Q: The target is an anti-anti-sigma factor from Saccharothrix: MNGVPEQHSPLSTRCRCEVRQGNARACIAVTGEIDLSNAEELARVVVDALRVHRPQRLRLDLDGVTFLGAAGARALLQGRIEADREGCALEIGSAGTRVEKVLALCGVRADPLPSGVRSGSV

The starting minibinder is: SEKEELKKELKKLMNELMPLIVRVIKLMEKEEKTEEEEKEEEEIEAKIEELNKEYGEVREKINQ

Co-folded model of the target and the binder:
């Protein structure tokens, strides 16, 4: 079939930013499948939110994401490095189990419990 | 500055991380993997975990 779709897969993003007492917080809700056809759009949305709003915290809600492939992971990593370079706390909201594995590889989840000897902890 | 050097280190670590993460996700997506590919996946996951730990340590220094 020579009719490989040339158009973007549907990707819906909704970005909101709130400033309270000088602290900017942004939230991006993402819905759809994230693959090669739309990964650059996701990266642009995240990076633009960081640059325009300069938030102290950016939350990505991914519970509407049904697929996150290698291209989507690349987009998230672009967001991760930009947020860290600007001192923004990047937080991932809820996500499905399959998506969670990719998020763990990308290092955007809360830190796991350390293994081995731990000072002052259970 | 020291903070700028730390940010360069973050970028260096990300450049090491990105191709490994791309590769392991592609391996995870395969329906059938050879024994060599399964070993490769495990080795890459271990390296990613190590690099993510280093990345987190550098990020923590920047935020101090």
């Amino acid at each position: 079939m020579n009719g490989v779709p040339e158009q973007h897969s549907p990707l819906s993003t909704r970005c909101r930013c709130e400033v309270r007492q000088g602290n900017a917080r942004a939230c991006i809700a993402v819905t759809g499948e994230i693959d090669l056809s739309n990964a650059e759009e996701l990266a642009r949305v995240v990076v633009d939110a960081l640059r325009v709003h300069r938030p102290q915290r950016l939350r990505l809600d991914l519970d509407g994401v049904t697929f996150l492939g290698a291209a989507g992971a690349r987009a998230l990593l672009q967001g991760r490095i930009e947020a860290d370079r600007e001192g923004c706390a990047l937080e991932i909201g809820s996500a499905g189990t399959r998506v969670e594995k990719v998020l763990a590889l990308c290092g955007v989840r809360a830190d796991p419990l350390p293994s081995g000897v731990r000072s002052g902890s259970v | 500055s020291e903070k700028e050097e730390l940010k360069k280190e973050l970028k260096k670590l990300m450049n090491e991380l990105m191709p490994l993460i791309v590769r392991v996700i592609k391996l995870m997506e395969k329906e059938e993997k050879t024994e060599e590919e399964e070993k490769e996946e495990e080795e890459i996951e271990a390296k990613i975990e190590e690099l993510n730990k280093e990345y987190g340590e550098v990020r923590e220094k920047i935020n101090q």

A: All structures and outcomes here are computed predictions, not measurements.

Q: What does L10E+I25L do to the binder?

A: Predicted binding is far weaker. Leu10 originally rests on target Ile81, and Ile25 on target Gly69, Ala70 and Val102. The candidate has no reliable placement, so neither swap can be singled out.

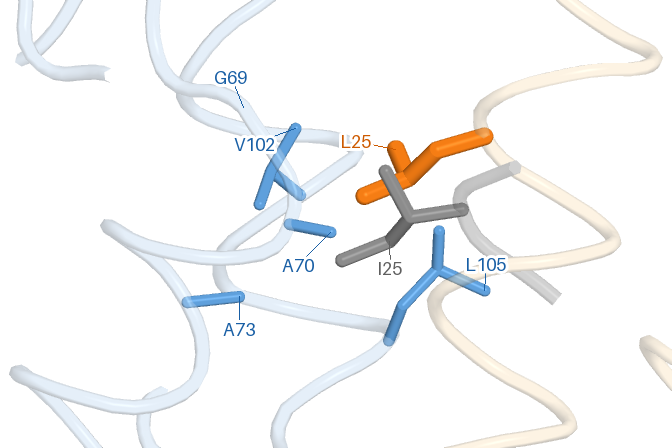
I25L near target Gly69, Ala70 and Val102, with the old side chain gray, the new orange and target residues blue. Here and below, any dashes link polar atoms that lie close in one sampled model; a bond that most other predictions lack is treated as absent in the text.

Q: And V22N+M28A+R59Y?

A: A large predicted loss. The swaps remove Met28, which lies against target Lys101, and Arg59, which forms a salt bridge with target Asp84. No dependable complex emerges.

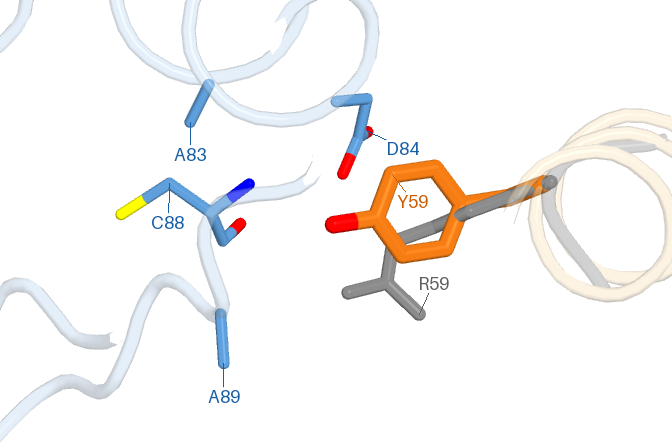
R59Y, overlaid on the earlier pose, near target Asp84.

Q: What about M18S+N52F?

A: Binding is much less likely, by the model, and the pose is uncertain. Serine probably cannot cover target Arg74 and Leu77 as Met18 does, and phenylalanine cannot make Asn52's hydrogen bonds to target Arg80 and the Leu105 backbone.

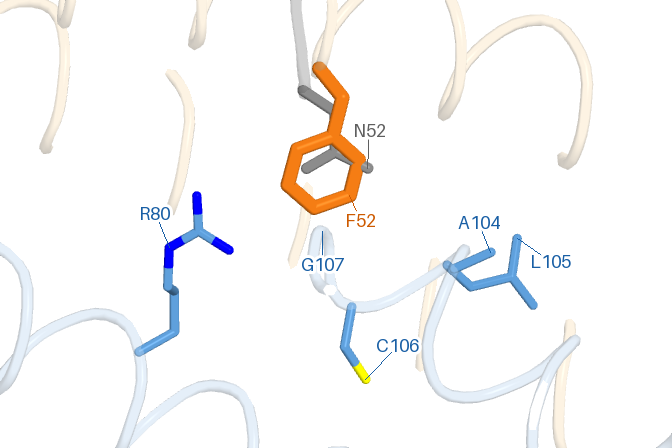
N52F near target Arg80 and Leu105.

Q: How does K11Q+M18I fare?

A: Predicted affinity increases, making this the best design so far. Gln11 grazes target Arg85 as well as Ile81, while Ile18 keeps methionine's contacts with target Arg74 and Leu77. The stiffer isoleucine may fit better, but either swap could be responsible.

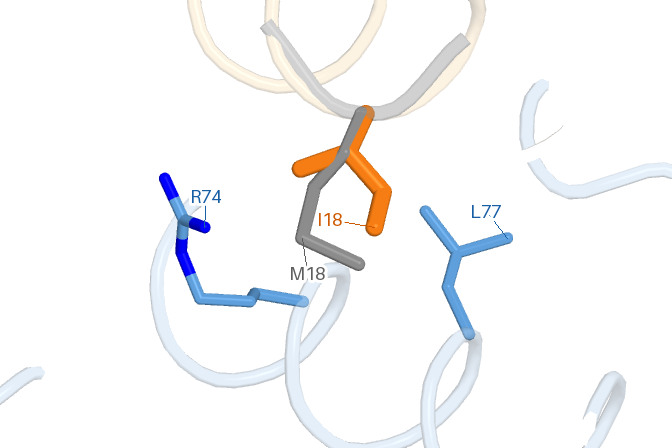
M18I beside target Arg74 and Leu77.

Q: Building on that, I48L+Y55F+R59Q?

A: Predicted affinity falls sharply, with no trustworthy pose. Ile48's side chain, which meets target Leu105, is reshaped, and the groups giving target Asp84 a hydrogen bond and a salt bridge are removed.

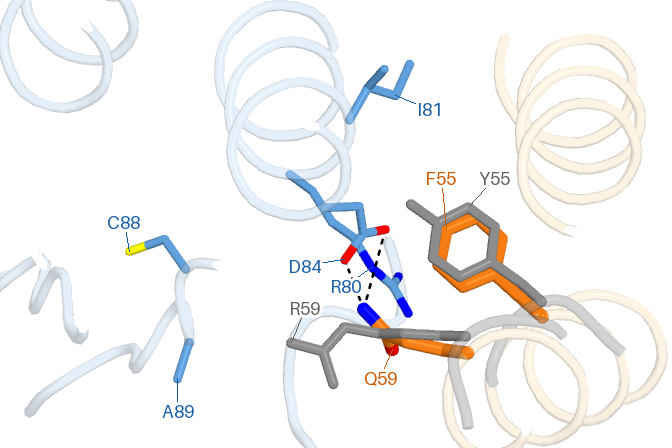
Y55F+R59Q near target Arg80, Ile81 and Asp84.

Q: And M14V+Y55E?

A: This is predicted to bind far more weakly. Met14 spans target Leu77, Arg80 and Ile81, whereas valine reaches only Ile81. Glu55 trades tyrosine's broad packing for a salt bridge to target Arg80, which loses its hydrogen bond with binder Asn52. The charge pair apparently cannot compensate.

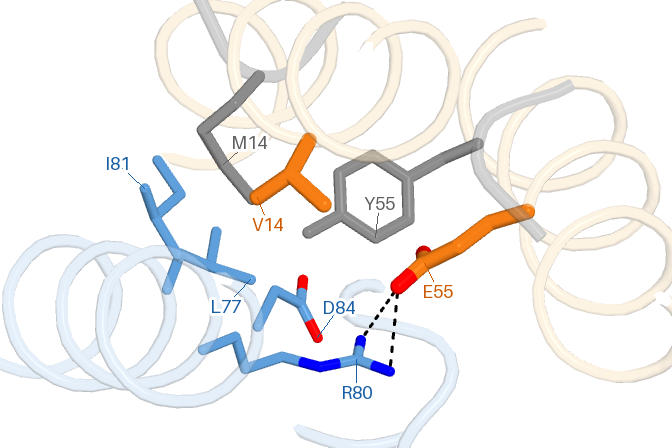
M14V+Y55E near target Leu77, Arg80 and Ile81.

Q: What happens with L10F+I48M?

A: The predicted loss is large. Phe10 still meets target Ile81, and Met48 adds target Cys106 to Leu105. Binder Met14 leaves target Arg80, but the contacts hardly explain such a drop.

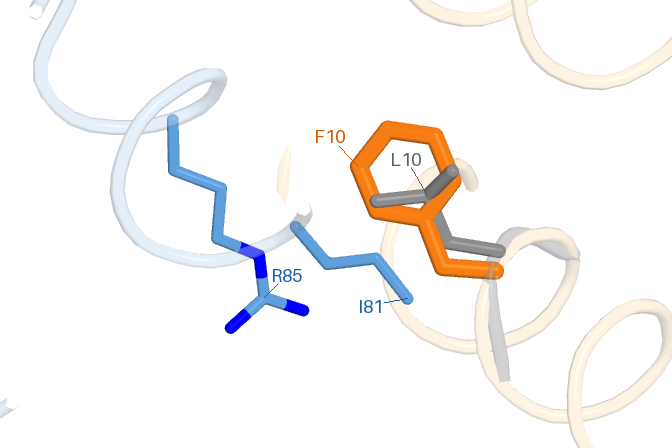
L10F near target Ile81 and Arg85, with the old binder overlaid on the new pose.

Q: What of I21R+K26R+E60A?

A: Predicted binding is much weaker, without a credible pose. Ile21 sits among target Leu77, Leu105 and Cys106, a nonpolar patch that probably disfavors arginine's charge, though the other swaps may contribute.

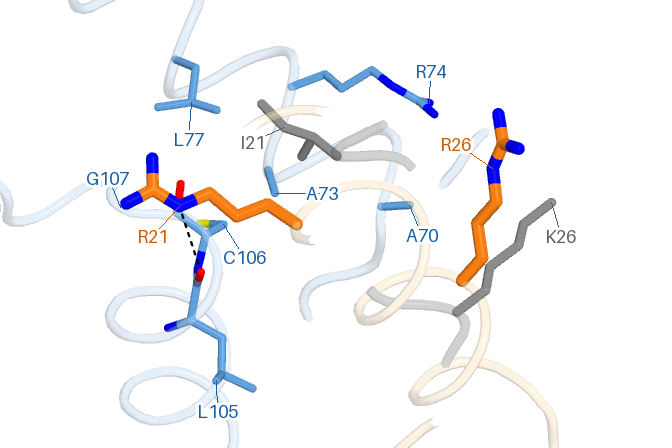
I21R+K26R near target Ala70, Leu77 and Leu105.

Q: And L10A+Y55W+R59Q?

A: Modelled affinity drops steeply, and the placement is unresolved. Leu10 and Tyr55 both lean on target Ile81. Shrinking one and enlarging the other may spoil that fit, while Gln59 lacks the charge to pair with target Asp84.

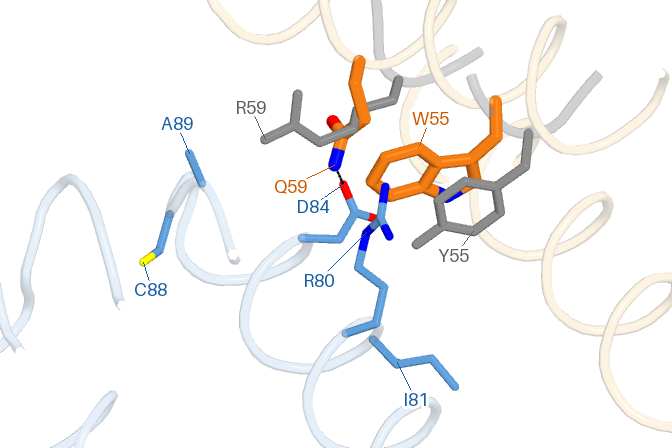
Y55W+R59Q near target Ile81 and Asp84.

Q: How about K7Y+E29R+Y55F?

A: Predicted affinity decreases. Tyr7 packs against target Asp84 and Arg85 but loses lysine's hydrogen bond to the Arg85 backbone. Position 29 leaves target Phe67 and puts a positive charge near target Arg98. The binder shifts, and Phe55 retains only target Ile81.

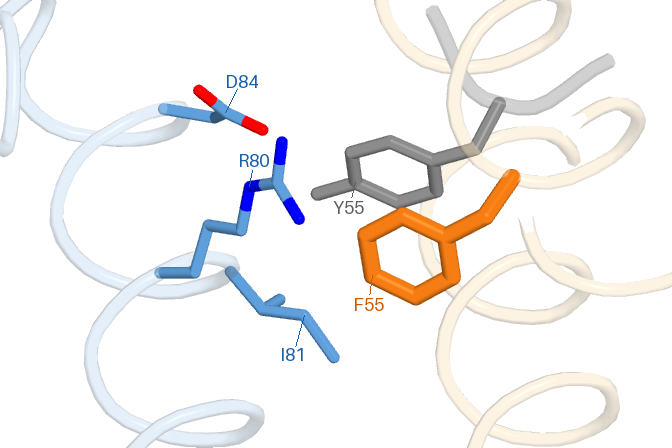
Y55F beside target Arg80, Ile81 and Asp84.

Q: What does I18D+E60L give?

A: A predicted loss. Asp18 gains a salt bridge with target Arg74 but gives up target Leu77, and position 60 makes no lasting contact either way. Nonpolar coverage seems worth more here than complementary charge.

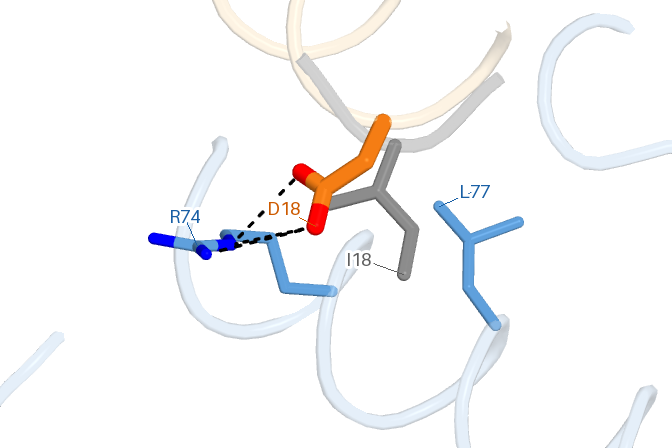
I18D beside target Arg74 and Leu77.

Q: And L10W+I18Y+E45Q?

A: By the model, it is far less likely to bind. Trp10 spreads from target Ile81 onto Asp84 and Arg85, and Tyr18 keeps isoleucine's partners. However, Gln45 loses the salt bridge to target Lys101, and binder Tyr55 comes off Ile81, perhaps through crowding.

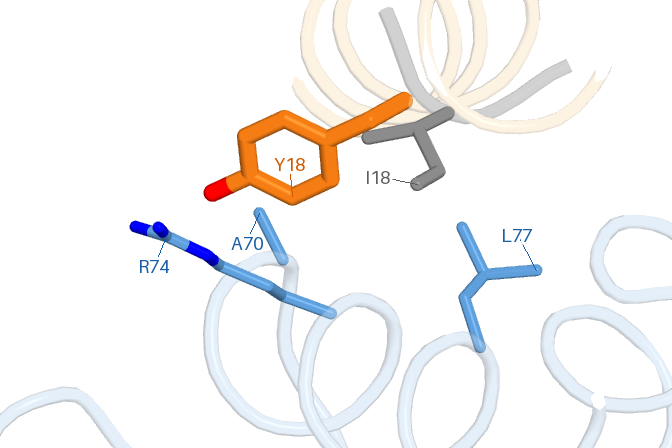
I18Y near target Ala70, Arg74 and Leu77.

Q: What about I18Y+I21F+Y55V?

A: Predicted binding is about the same, so the swaps are not kept. In a shifted pose, Tyr18 leaves target Leu77 for Ala70 and Ala71, while Phe21 loses target Leu105 but adds Ala70, Ala73 and Arg74. This aromatic packing may offset Val55 merely brushing target Ile81.

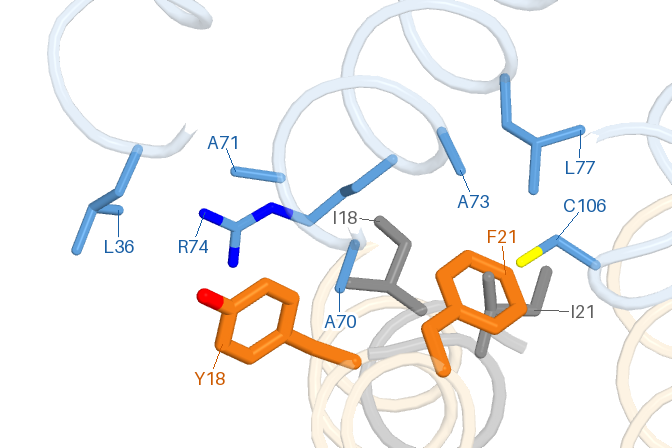
I21F+I18Y near target Ala70, Arg74 and Leu77.

Q: And I21H+K26R+Y55N?

A: A large predicted loss, with no reliable pose. Polar side chains replace Ile21 and Tyr55, plausibly weakening their packing around target Leu77 and Ile81.

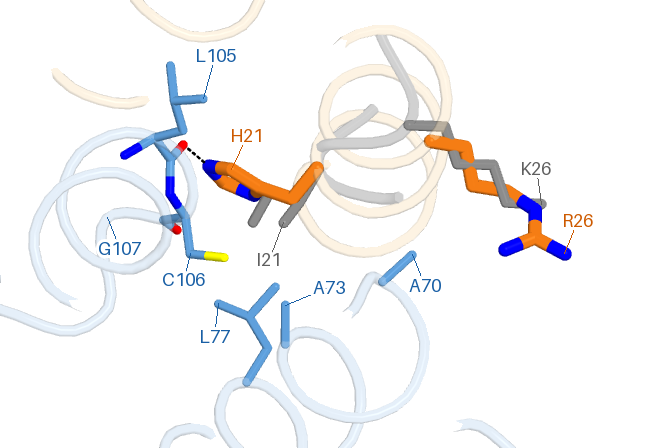
I21H+K26R near target Ala70, Leu77 and Leu105.

Q: How does I18S+V22L+R59Q do?

A: It is predicted to bind much more weakly. Leu22 extends from target Ala70 to Arg74, but Ser18 scarcely reaches target Leu77, and Gln59 touches target Asp84 without a salt bridge. Those losses probably dominate.

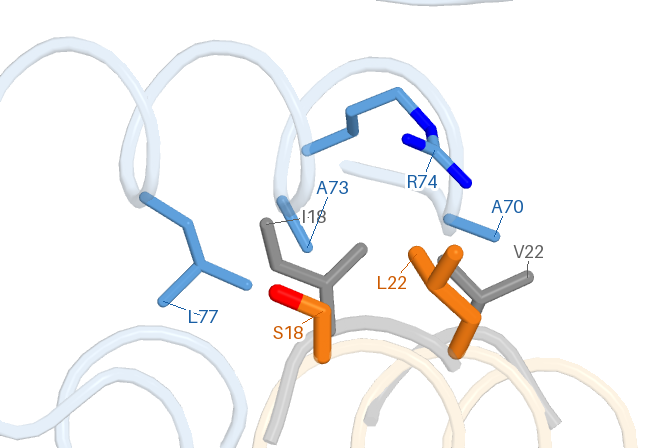
V22L+I18S near target Ala70, Arg74 and Leu77.

Q: What about I48V+Y55Q?

A: Predicted affinity is essentially unchanged, and the best design so far stands. Val48 keeps target Leu105, while Gln55 only skims the surface and binder Asn52 loses its bond to target Arg80. New contacts, including binder Arg59 against Arg80, may compensate.

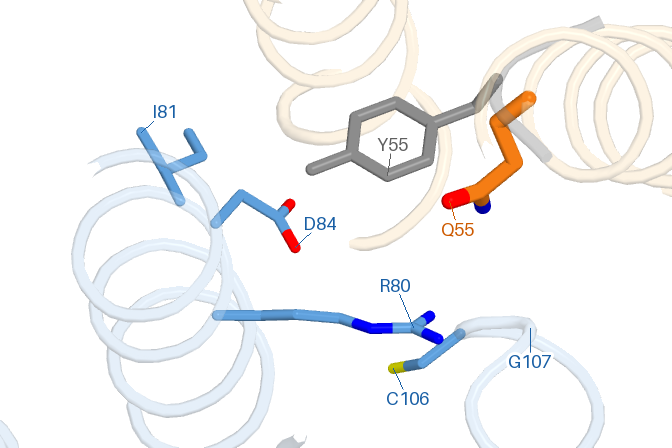
Y55Q near target Arg80, Cys106 and Gly107.

Q: And L10R+I21V+I25V?

A: Predicted binding is stronger, and this candidate becomes the best design so far. Arg10 keeps target Ile81 and adds Asp84. Val21 holds target Leu77 and Leu105 but releases Cys106, and Val25 retains isoleucine's partners. Binder Val22 now meets target Arg74, and binder Glu29 hydrogen-bonds to the target's Ala70 backbone. Smaller side chains may let the helix settle closer, though no swap is isolated.

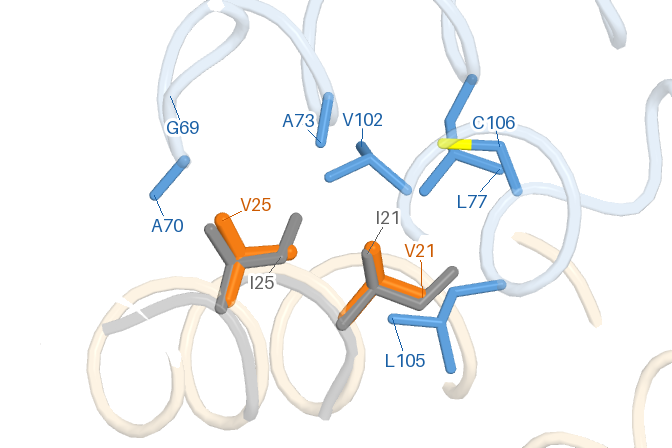
I25V+I21V near target Ala70, Leu77, Val102 and Leu105.

Q: From there, L17V+V25E?

A: Predicted binding weakens. Val17 sits more firmly on target Leu77, but Glu25 exchanges target Gly69 and Val102 for Leu105, and binder Glu45 loses its salt bridge with target Lys101. A charge probably suits this nonpolar spot poorly.

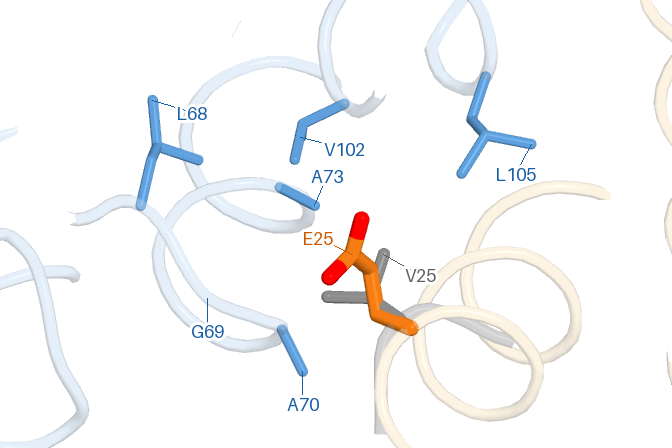
V25E near target Gly69, Ala70, Val102 and Leu105.

Q: Which design is best overall?

A: The one carrying L10R+K11Q+M18I+I21V+I25V, predicted to bind far more tightly than the start: SEKEELKKERQKLMNELIPLVVRVVKLMEKEEKTEEEEKEEEEIEAKIEELNKEYGEVREKINQ

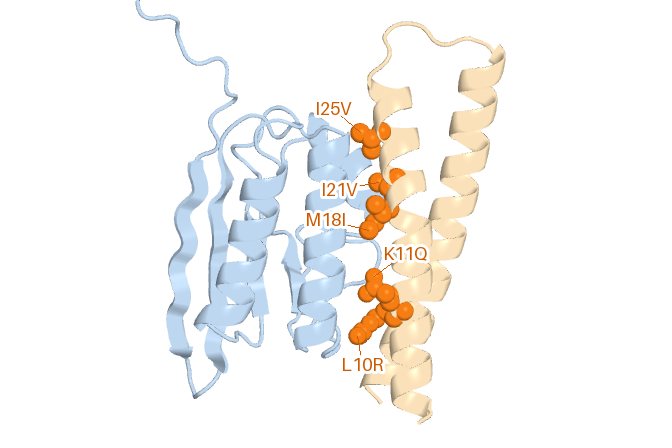
The final complex, target pale blue and binder pale orange, with side chains that differ from the start as orange spheres.

Q: What does this target want from a binder?

A: The predictions favor a nonpolar stripe on the binder's first helix: long Met14, then compact, branched Ile18, Val21 and Val25, covering target Ile81, Leu77, Leu105 and Val102. Arginine suits position 10, plausibly because its long chain can lie on target Ile81 with its charge near Asp84.

On the second helix, they favor Ile48 against target Leu105, flanked by polar links: Glu45 to target Lys101, Asn52 to target Arg80, and Arg59 to target Asp84 and Asp111. Tyr55 both packs and hydrogen-bonds, although some combinations replace it without a predicted loss.

They disfavor charged or small polar residues at binder positions 18, 21 and 25, and removing the salt bridges at 45 and 59. Since every candidate combines swaps, these preferences remain inferences.